# Editing a nanobody against a bacterial DUF488 family protein

The target, a bacterial DUF488 family protein: MIRLQRVYDEHGPDSRAGTRFLVDRLWPRGLKKADLHLDGWPREVGPSTELRRWFAHDVERWDEFRRRYTRELDAHHDAWEPLLEAARQGRVTLLFGARDTEHNNAVVLKDYLEARLKRPARTKPRRTVH

The starting nanobody (VHH): QVQLQESGGGLVQAGGSLRLSCTTSGFTSNFFVLSWFRQAPGEEREFVGAIRAFRGKTDYADSVKGRFTISRDNAKNTFYLQMNSLKTEDTAVYYCAKSLDDSIYSSPGGMDYWGQGTQVTVSS

Predicted complex (target, then binder):
């Protein structure tokens, strides 16, 4: 089960259960790492700087943002595959900073991972080399 | 509360071998990179090598490639640094470390958790 939690909102008991990952590329202003109780910060899973700046939280661009970010995720298998494994083992909370709780990268990533939870874990996409 | 502890350091002659261990606790997923660093007296910490917990891909500093190997024992939550063909310049305190950001594994300043260190001394 995958949950979303805005970092600036109150974190309830369900958000604190399981593993907790910040999925923004940039660190949220005004917060310390200790304040979020993170298990990880997979910043490479976040949308590219170019895509984030192009989207600029413009709801009119939401459908295209979803398509472009999905393509970035397809190219960054190593960045999200461990999140998928964590979601198979228990609860996962994806933390995000965006004010718009319905049109952000964490929403797209949740949908992306949930679609893959419905599939057998036997296909290995091309690995990203660092 | 992630905790890291190194062990296995000691005195060894040049050309010899030594295996270090990094015992881990508080890791709740395979979403991390475990890195090894070393620090000689008067020097800054330098990258030695790293292993991704998920699927075990490794990377090494040029100075240790072919001589050092990193591996993991999932059953014990332990990571190993196997050091072969040791040289006197390998003398250092060795640290294991982890960053919350798994794209950062070779920069000491980016590490969020450190072990206490274990001394390796290579005599001529």
């Amino acid at each position: 089960m995958i949950r979303l939690q805005r970092v600036y909102d109150e974190h309830g008991p369900d958000s604190r259960a399981g593993t907790r990952f910040l999925v923004d590329r940039l660190w949220p202003r005004g917060l310390k790492k200790a304040d979020l109780h993170l298990d990880g910060w997979p910043r490479e899973v976040g949308p590219s700087t170019e895509l984030r700046r192009w989207f600029a939280h413009d709801v009119e661009r939401w459908d295209e943002f979803r398509r472009r970010y999905t393509r970035e995720l397809d190219a960054h298998h190593d960045a999200w595959e461990p999140l998928l494994e964590a979601a198979r083992q228990g609860r996962v909370t994806l933390l995000f900073g965006a004010r718009d709780t319905e049109h952000n990268n964490a929403v797209v990533l949740k949908d992306y991972l949930e679609a893959r939870l419905k599939r057998p874990a036997r296909t290995k996409p091309r690995r990203t080399v660092h | 509360q992630v905790q890291l502890q190194e062990s296995g350091g000691g005195l060894v002659q040049a050309g010899g071998s030594l295996r270090l261990s990094c015992t881990t606790s508080g890791f709740t997923s395979n979403f991390f990179v475990l890195s090894w660093f070393r620090q000689a007296p008067g020097e800054e910490r330098e990258f030695v090598g790293a292993i991704r917990a998920f699927r075990g891909k490794t990377d090494y500093a040029d100075s240790v490639k072919g001589r050092f190997t990193i591996s993991r024992d999932n059953a014990k939550n332990t990571f190993y640094l196997q050091m072969n063909s040791l040289k006197t310049e390998d003398t250092a305190v060795y640290y294991c470390a982890k960053s919350l950001d798994d794209s950062i594994y070779s920069s000491p300043g980016g590490m969020d958790y450190w072990g206490q260190g274990t001394q390796v001394t290579v005599s001529s």

The site comprised a target loop running from L38 to P42, the helical residues K33, R43 and E44, the strand residue F21, and a helix bearing E81, P82 and E85. The nanobody's CDR3 lay along the loop, CDR2 met the E81 helix, and CDR1 reached between them. Residues are numbered sequentially along each chain, without an antibody numbering scheme.

Each step made one edit to the template, meaning the best design so far. All structures and binding effects, however plausible, were computed rather than measured.

## The CDRs against the target's loop and helices

In step 1, L100F in CDR3 gave a poorer predicted binder. Binder L100 had rested against target K33 and L38 while its backbone formed a hydrogen bond with that of target W41. The variant could not be placed reliably on the target, so its contacts were unknown. A rigid ring may have been hard to fit where the two backbones came so close.

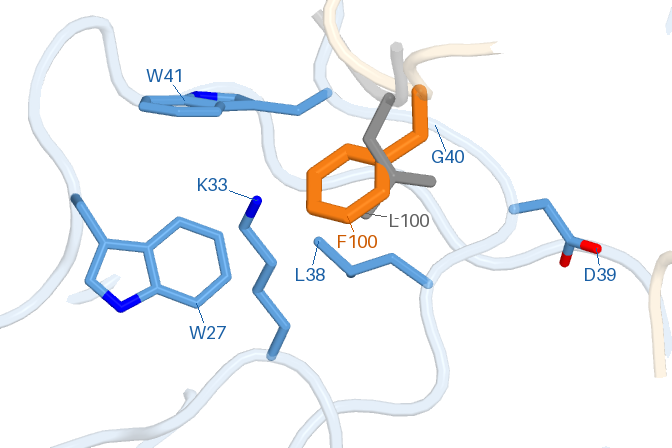
L100F, with the old side chain in gray, the new one in orange, and target residues including K33, L38 and W41 in blue. Dashes in these pictures mark polar contacts in a single prediction; a bond that most other predictions lack is treated as absent in the text.

Step 2, F31V in CDR1, produced a poorer predicted binder. The binder's phenylalanine had occupied a hydrophobic patch formed by target F21, P42, P82 and L83. No dependable pose emerged with valine, which is also nonpolar but was probably too short to span that patch.

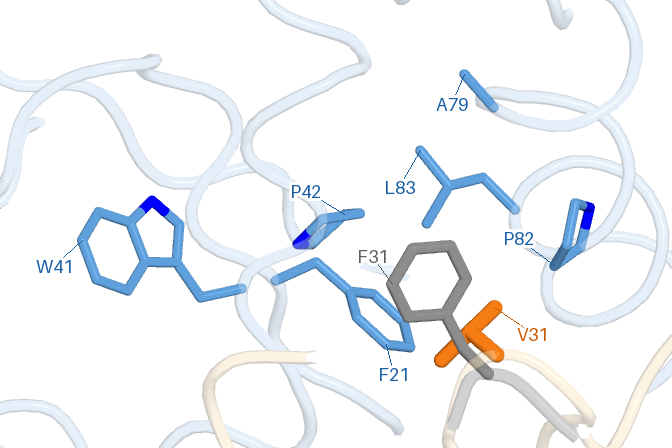
F31V beside target F21, P42, P82 and L83.

With F54H in CDR2, step 3 yielded a poorer predicted binder. Binder F54 had lain against E81, P82 and E85 on the target helix, where a ring could cover the proline and the carbon stems of the glutamates. The variant's placement was uncertain, but histidine's smaller, more polar ring plausibly suited that surface less well.

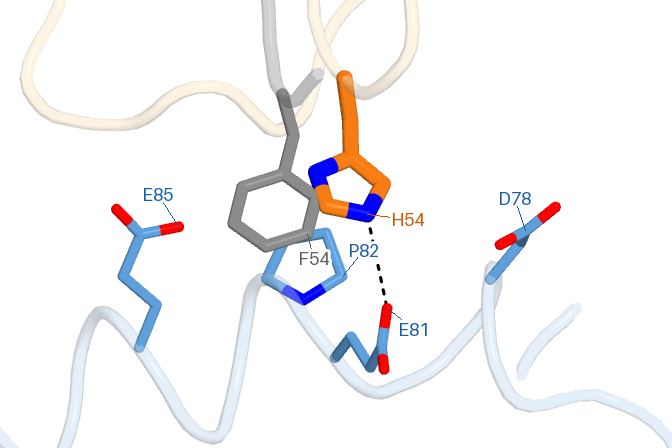
F54H with target E81, P82 and E85.

Step 4 introduced R55D, also in CDR2, and the result was a poorer predicted binder. Binder R55 had formed a salt bridge with target E81. Aspartate could not keep that pairing and would have brought like charges together, a likely explanation, although there was no trustworthy model of the new contacts.

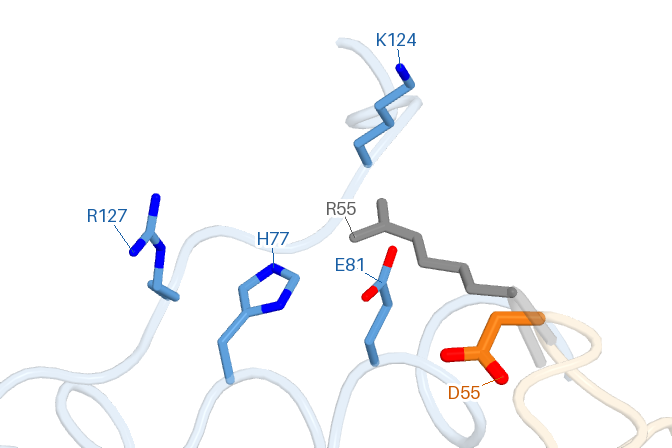
R55D near target H77 and E81.

The CDR3 edit D101F made the nanobody a poorer predicted binder in step 5. Binder D101 had touched target W41 and R43 and paired its charge with the arginine. Phenylalanine can stack against either side chain but cannot form a salt bridge, and the variant found no convincing pose. The starting design remained the template.

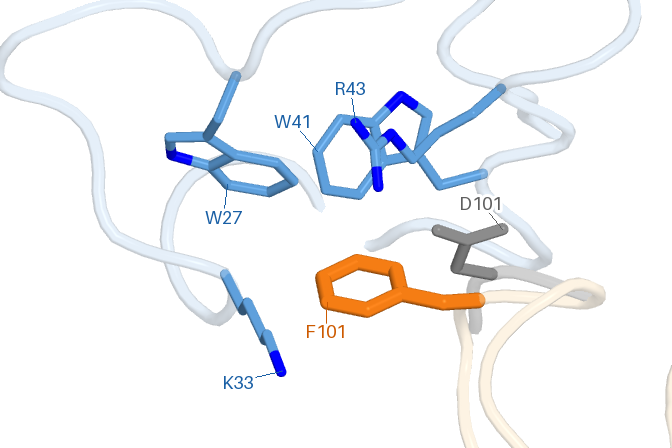
D101F alongside target W41 and R43.

## The CDR1 edge near target D39

Step 6 tried T28V in CDR1, which left the design about as good a predicted binder as before. Binder T28 had made a hydrogen bond to target D39. Valine, similar in shape but lacking the hydroxyl, only grazed target T19 and Q89 in a shifted pose. The hydrogen bond apparently contributed little, or the shift made up for its loss. The template kept T28.

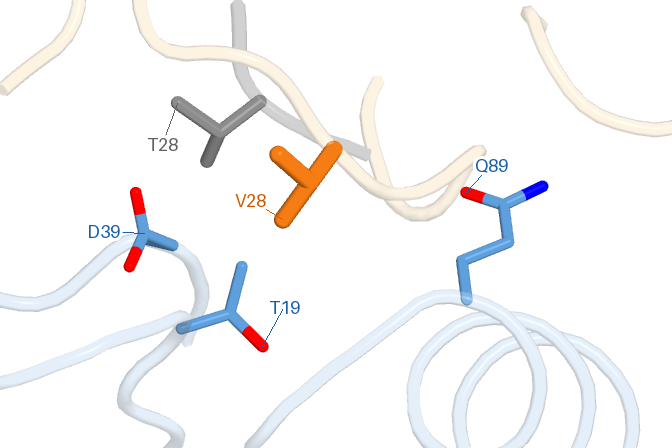
T28V with target T19, D39 and Q89.

Step 7 tried T28K, and the design became a better predicted binder. In place of the threonine's hydrogen bond, binder K28 lay against target D39 and formed a salt bridge with it. Since valine had made little difference, the gain probably came from lysine's reach and positive charge beside an acidic residue. T28K was carried into the template.

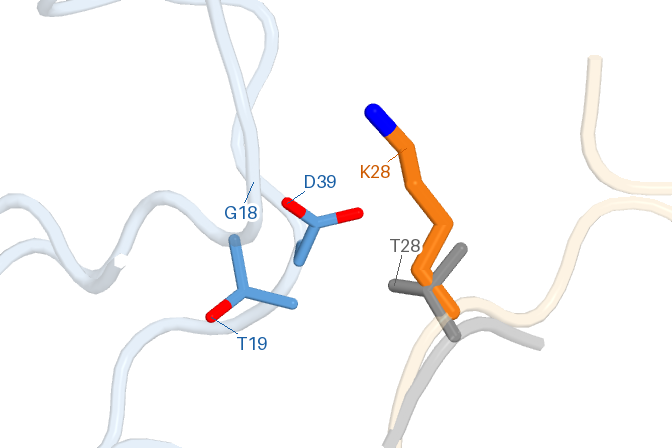
T28K near target G18, T19 and D39.

## The surfaces around target P82 and R43

F54R, in step 8, was a poorer predicted binder than the new template. Arginine might have been expected to pair with target E81 or E85, yet it lost the phenylalanine's contacts with both and kept only P82. Binder F31 also left target L83, and binder S103 left target E44, although binder K28 gained a hydrogen bond to the backbone of target G18. Together with F54H, this suggested that position 54 needed a nonpolar face despite its acidic neighbors.

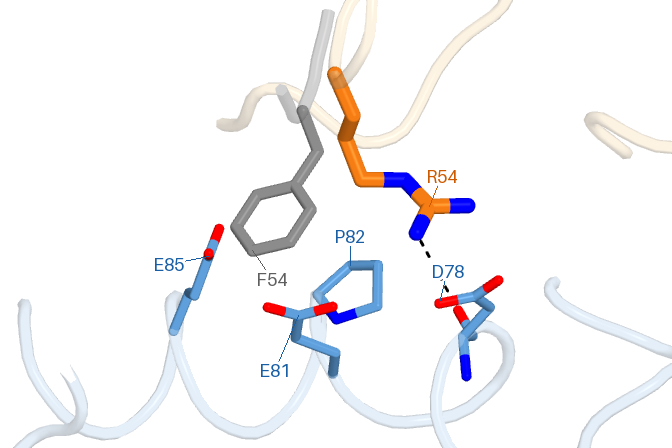
F54R beside target E81, P82 and E85.

In step 9, F31H led to a poorer predicted binder. The histidine touched target P82 and E85, giving up the phenylalanine's contacts with F21, P42 and L83. Binder K28 again bonded to the target G18 backbone, while binder L100 lost target K33. A ring alone seemed insufficient at position 31, presumably because the patch favored a hydrophobic one.

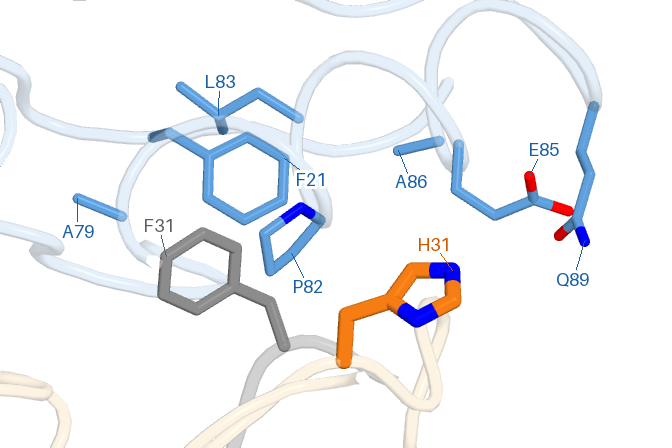
F31H with target F21, P82, L83 and E85.

Step 10 made the edit D101Y and returned a poorer predicted binder. Tyrosine lay against target W41 and R43, but the aspartate's salt bridge to R43 was gone. Elsewhere, binder F31 exchanged target L83 for G40 and W41, and binder K28 bonded to the target G18 backbone. As with D101F, aromatic surface appeared to be no substitute for the negative charge.

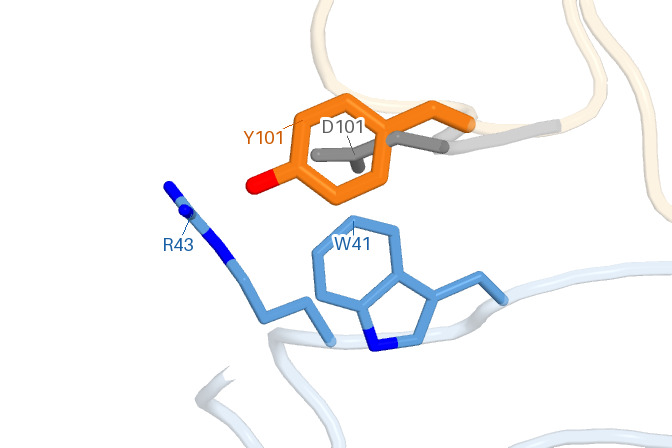
D101Y next to target W41 and R43.

After F31G in step 11, the nanobody was a poorer predicted binder. With no side chain to cover target F21, P42 and L83, glycine merely brushed P82, and the pose moved. Glycine may also have loosened CDR1, but lost hydrophobic bulk was the simplest reading, since it fitted valine and histidine as well.

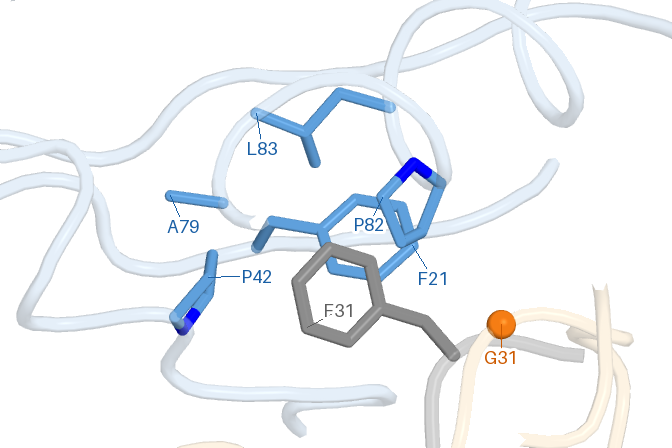
F31G near target F21, P42, P82 and L83.

## CDR1 between the target's strand and helix

In step 12, S29I in CDR1 gave a better predicted binder. Binder S29 had only skimmed target T19 and F21, and isoleucine made no consistent target contact at all. The pose shifted, however, and binder F31 moved from target F21, P42 and P82 to the helical residues E85, A86 and Q89.

The contacts at position 29 did not explain the gain. A bulkier, beta-branched residue may have acted indirectly by changing the preferred shape of CDR1. S29I joined T28K in the template.

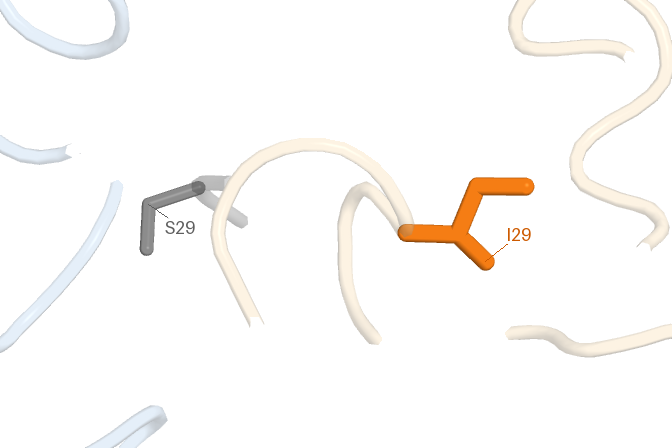
S29I, with the old binder laid onto the new pose and no target residue close enough to be drawn.

Step 13, F31R, produced a far poorer predicted binder. In its new location, binder F31 had leaned on target E85, A86 and Q89. Although E85 offered arginine a possible charge partner, the variant could not be positioned with confidence. Position 31 seemed to need a large nonpolar side chain even in these more polar surroundings.

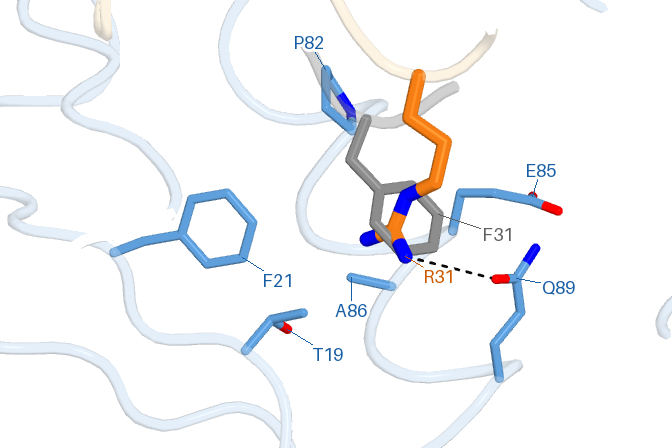
F31R beside target E85, A86 and Q89.

## CDR3 along the target loop

With D101I, step 14 yielded a far poorer predicted binder. Isoleucine still touched target W41 and R43 but could not keep the salt bridge. As the pose shifted, binder N30 formed a hydrogen bond to target Q89, and binder F31 and F32 reached target T19. Meanwhile binder F31, F32 and A53 lost target E85, G40 and P82, respectively. All three uncharged replacements at position 101 had fared worse, which pointed to the charge pair with R43 as the aspartate's main contribution.

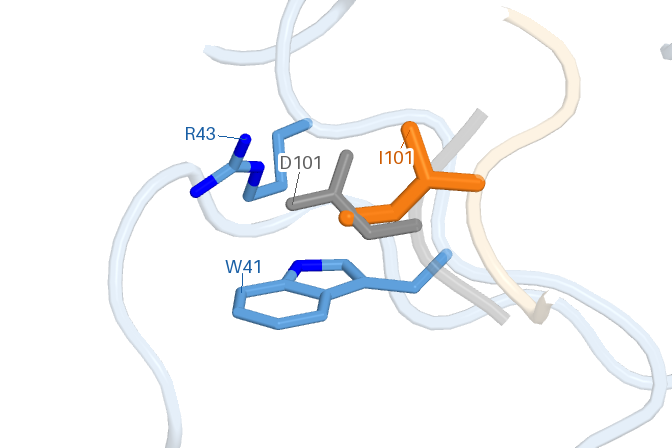
D101I with target W41 and R43.

The neighboring edit D102E made the design a better predicted binder in step 15. Binder D102 had scarcely reached target W41 and P42. Glutamate settled against both, and its backbone formed a hydrogen bond with that of W41. Because the charge was unchanged, the extra methylene probably improved the fit and helped CDR3 lie closer to the target loop. The template took on D102E.

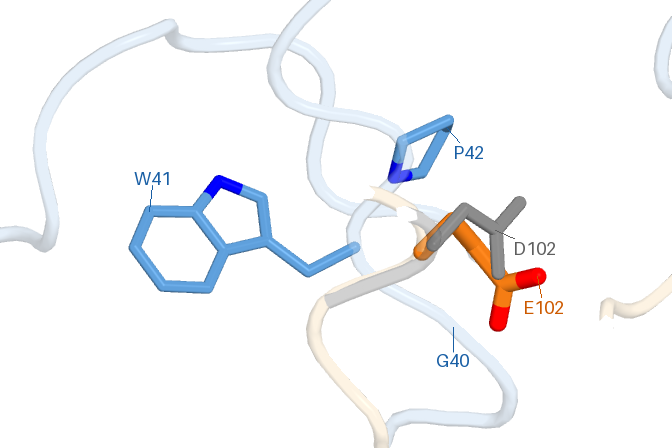
D102E alongside target G40, W41 and P42.

Step 16 introduced L100M, and the result was a far poorer predicted binder. Methionine preserved the leucine's contacts with target K33 and L38 and its backbone hydrogen bond to W41. It lost target D39, however, and binder E102 no longer rested against W41. These modest changes did not fully explain so large a drop. Taken with L100F, the result suggested that leucine's compact, branched shape mattered beyond its hydrophobicity.

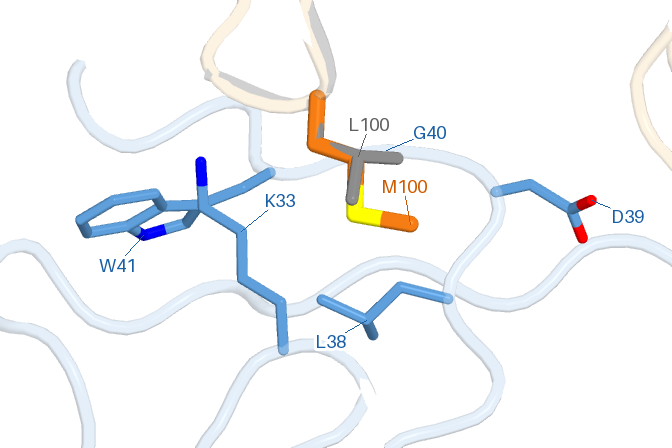
L100M near target K33, L38, D39 and W41.

In step 17, K98R left the nanobody a far poorer predicted binder. Binder K98, at the base of CDR3, had donated a hydrogen bond to the backbone of target D39. Arginine kept the positive charge, yet no reliable pose was found. Its longer side chain and broad guanidinium group may not have fitted where lysine's small amino group did.

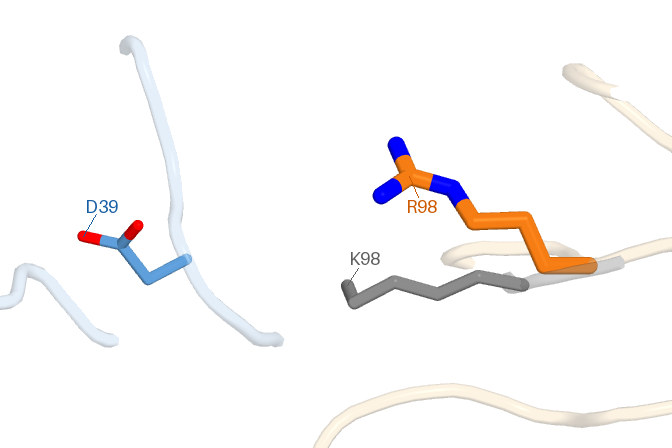
K98R beside target D39.

## The interface as a whole

The best design carried T28K/S29I/D102E. It was a far better predicted binder than the starting nanobody, and its interface was modelled with confidence.

Its sequence: QVQLQESGGGLVQAGGSLRLSCTTSGFKINFFVLSWFRQAPGEEREFVGAIRAFRGKTDYADSVKGRFTISRDNAKNTFYLQMNSLKTEDTAVYYCAKSLDESIYSSPGGMDYWGQGTQVTVSS

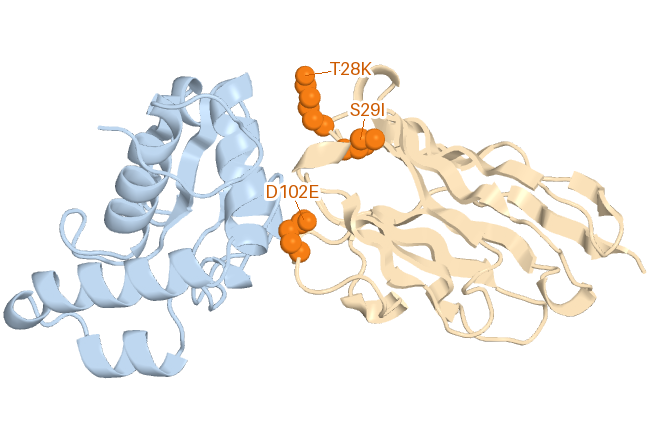
The whole final complex, with the target in pale blue, the binder in pale orange, and the T28K/S29I/D102E side chains as orange spheres.

The predictions favored a CDR3 fitted closely to the target loop. Binder L100 and E102 made backbone hydrogen bonds with target W41, and binder K98 bonded to the backbone of target D39. Acidic residues completed this region, with binder D101 pairing with target R43 and binder D112, which was never edited, with target K33.

On the target helix, the predictions favored phenylalanines at binder positions 31 and 54, with binder R55 opposite target E81. Binder F32 covered target F21, D39 and G40, and binder A53 met target P82, though neither was varied. Lysine at binder position 28 and isoleucine at 29 each helped when introduced, but neither was among the final design's main contacts, so the lasting role of the K28 salt bridge was uncertain.

The predictions disfavored smaller or more polar replacements for the binder's F31 and F54, charge reversal at 55, and loss of the negative charge at 101. They also argued against assuming that a conservative edit was safe along the target loop, where the binder fared much better with lysine than arginine at 98, and with leucine than methionine at 100.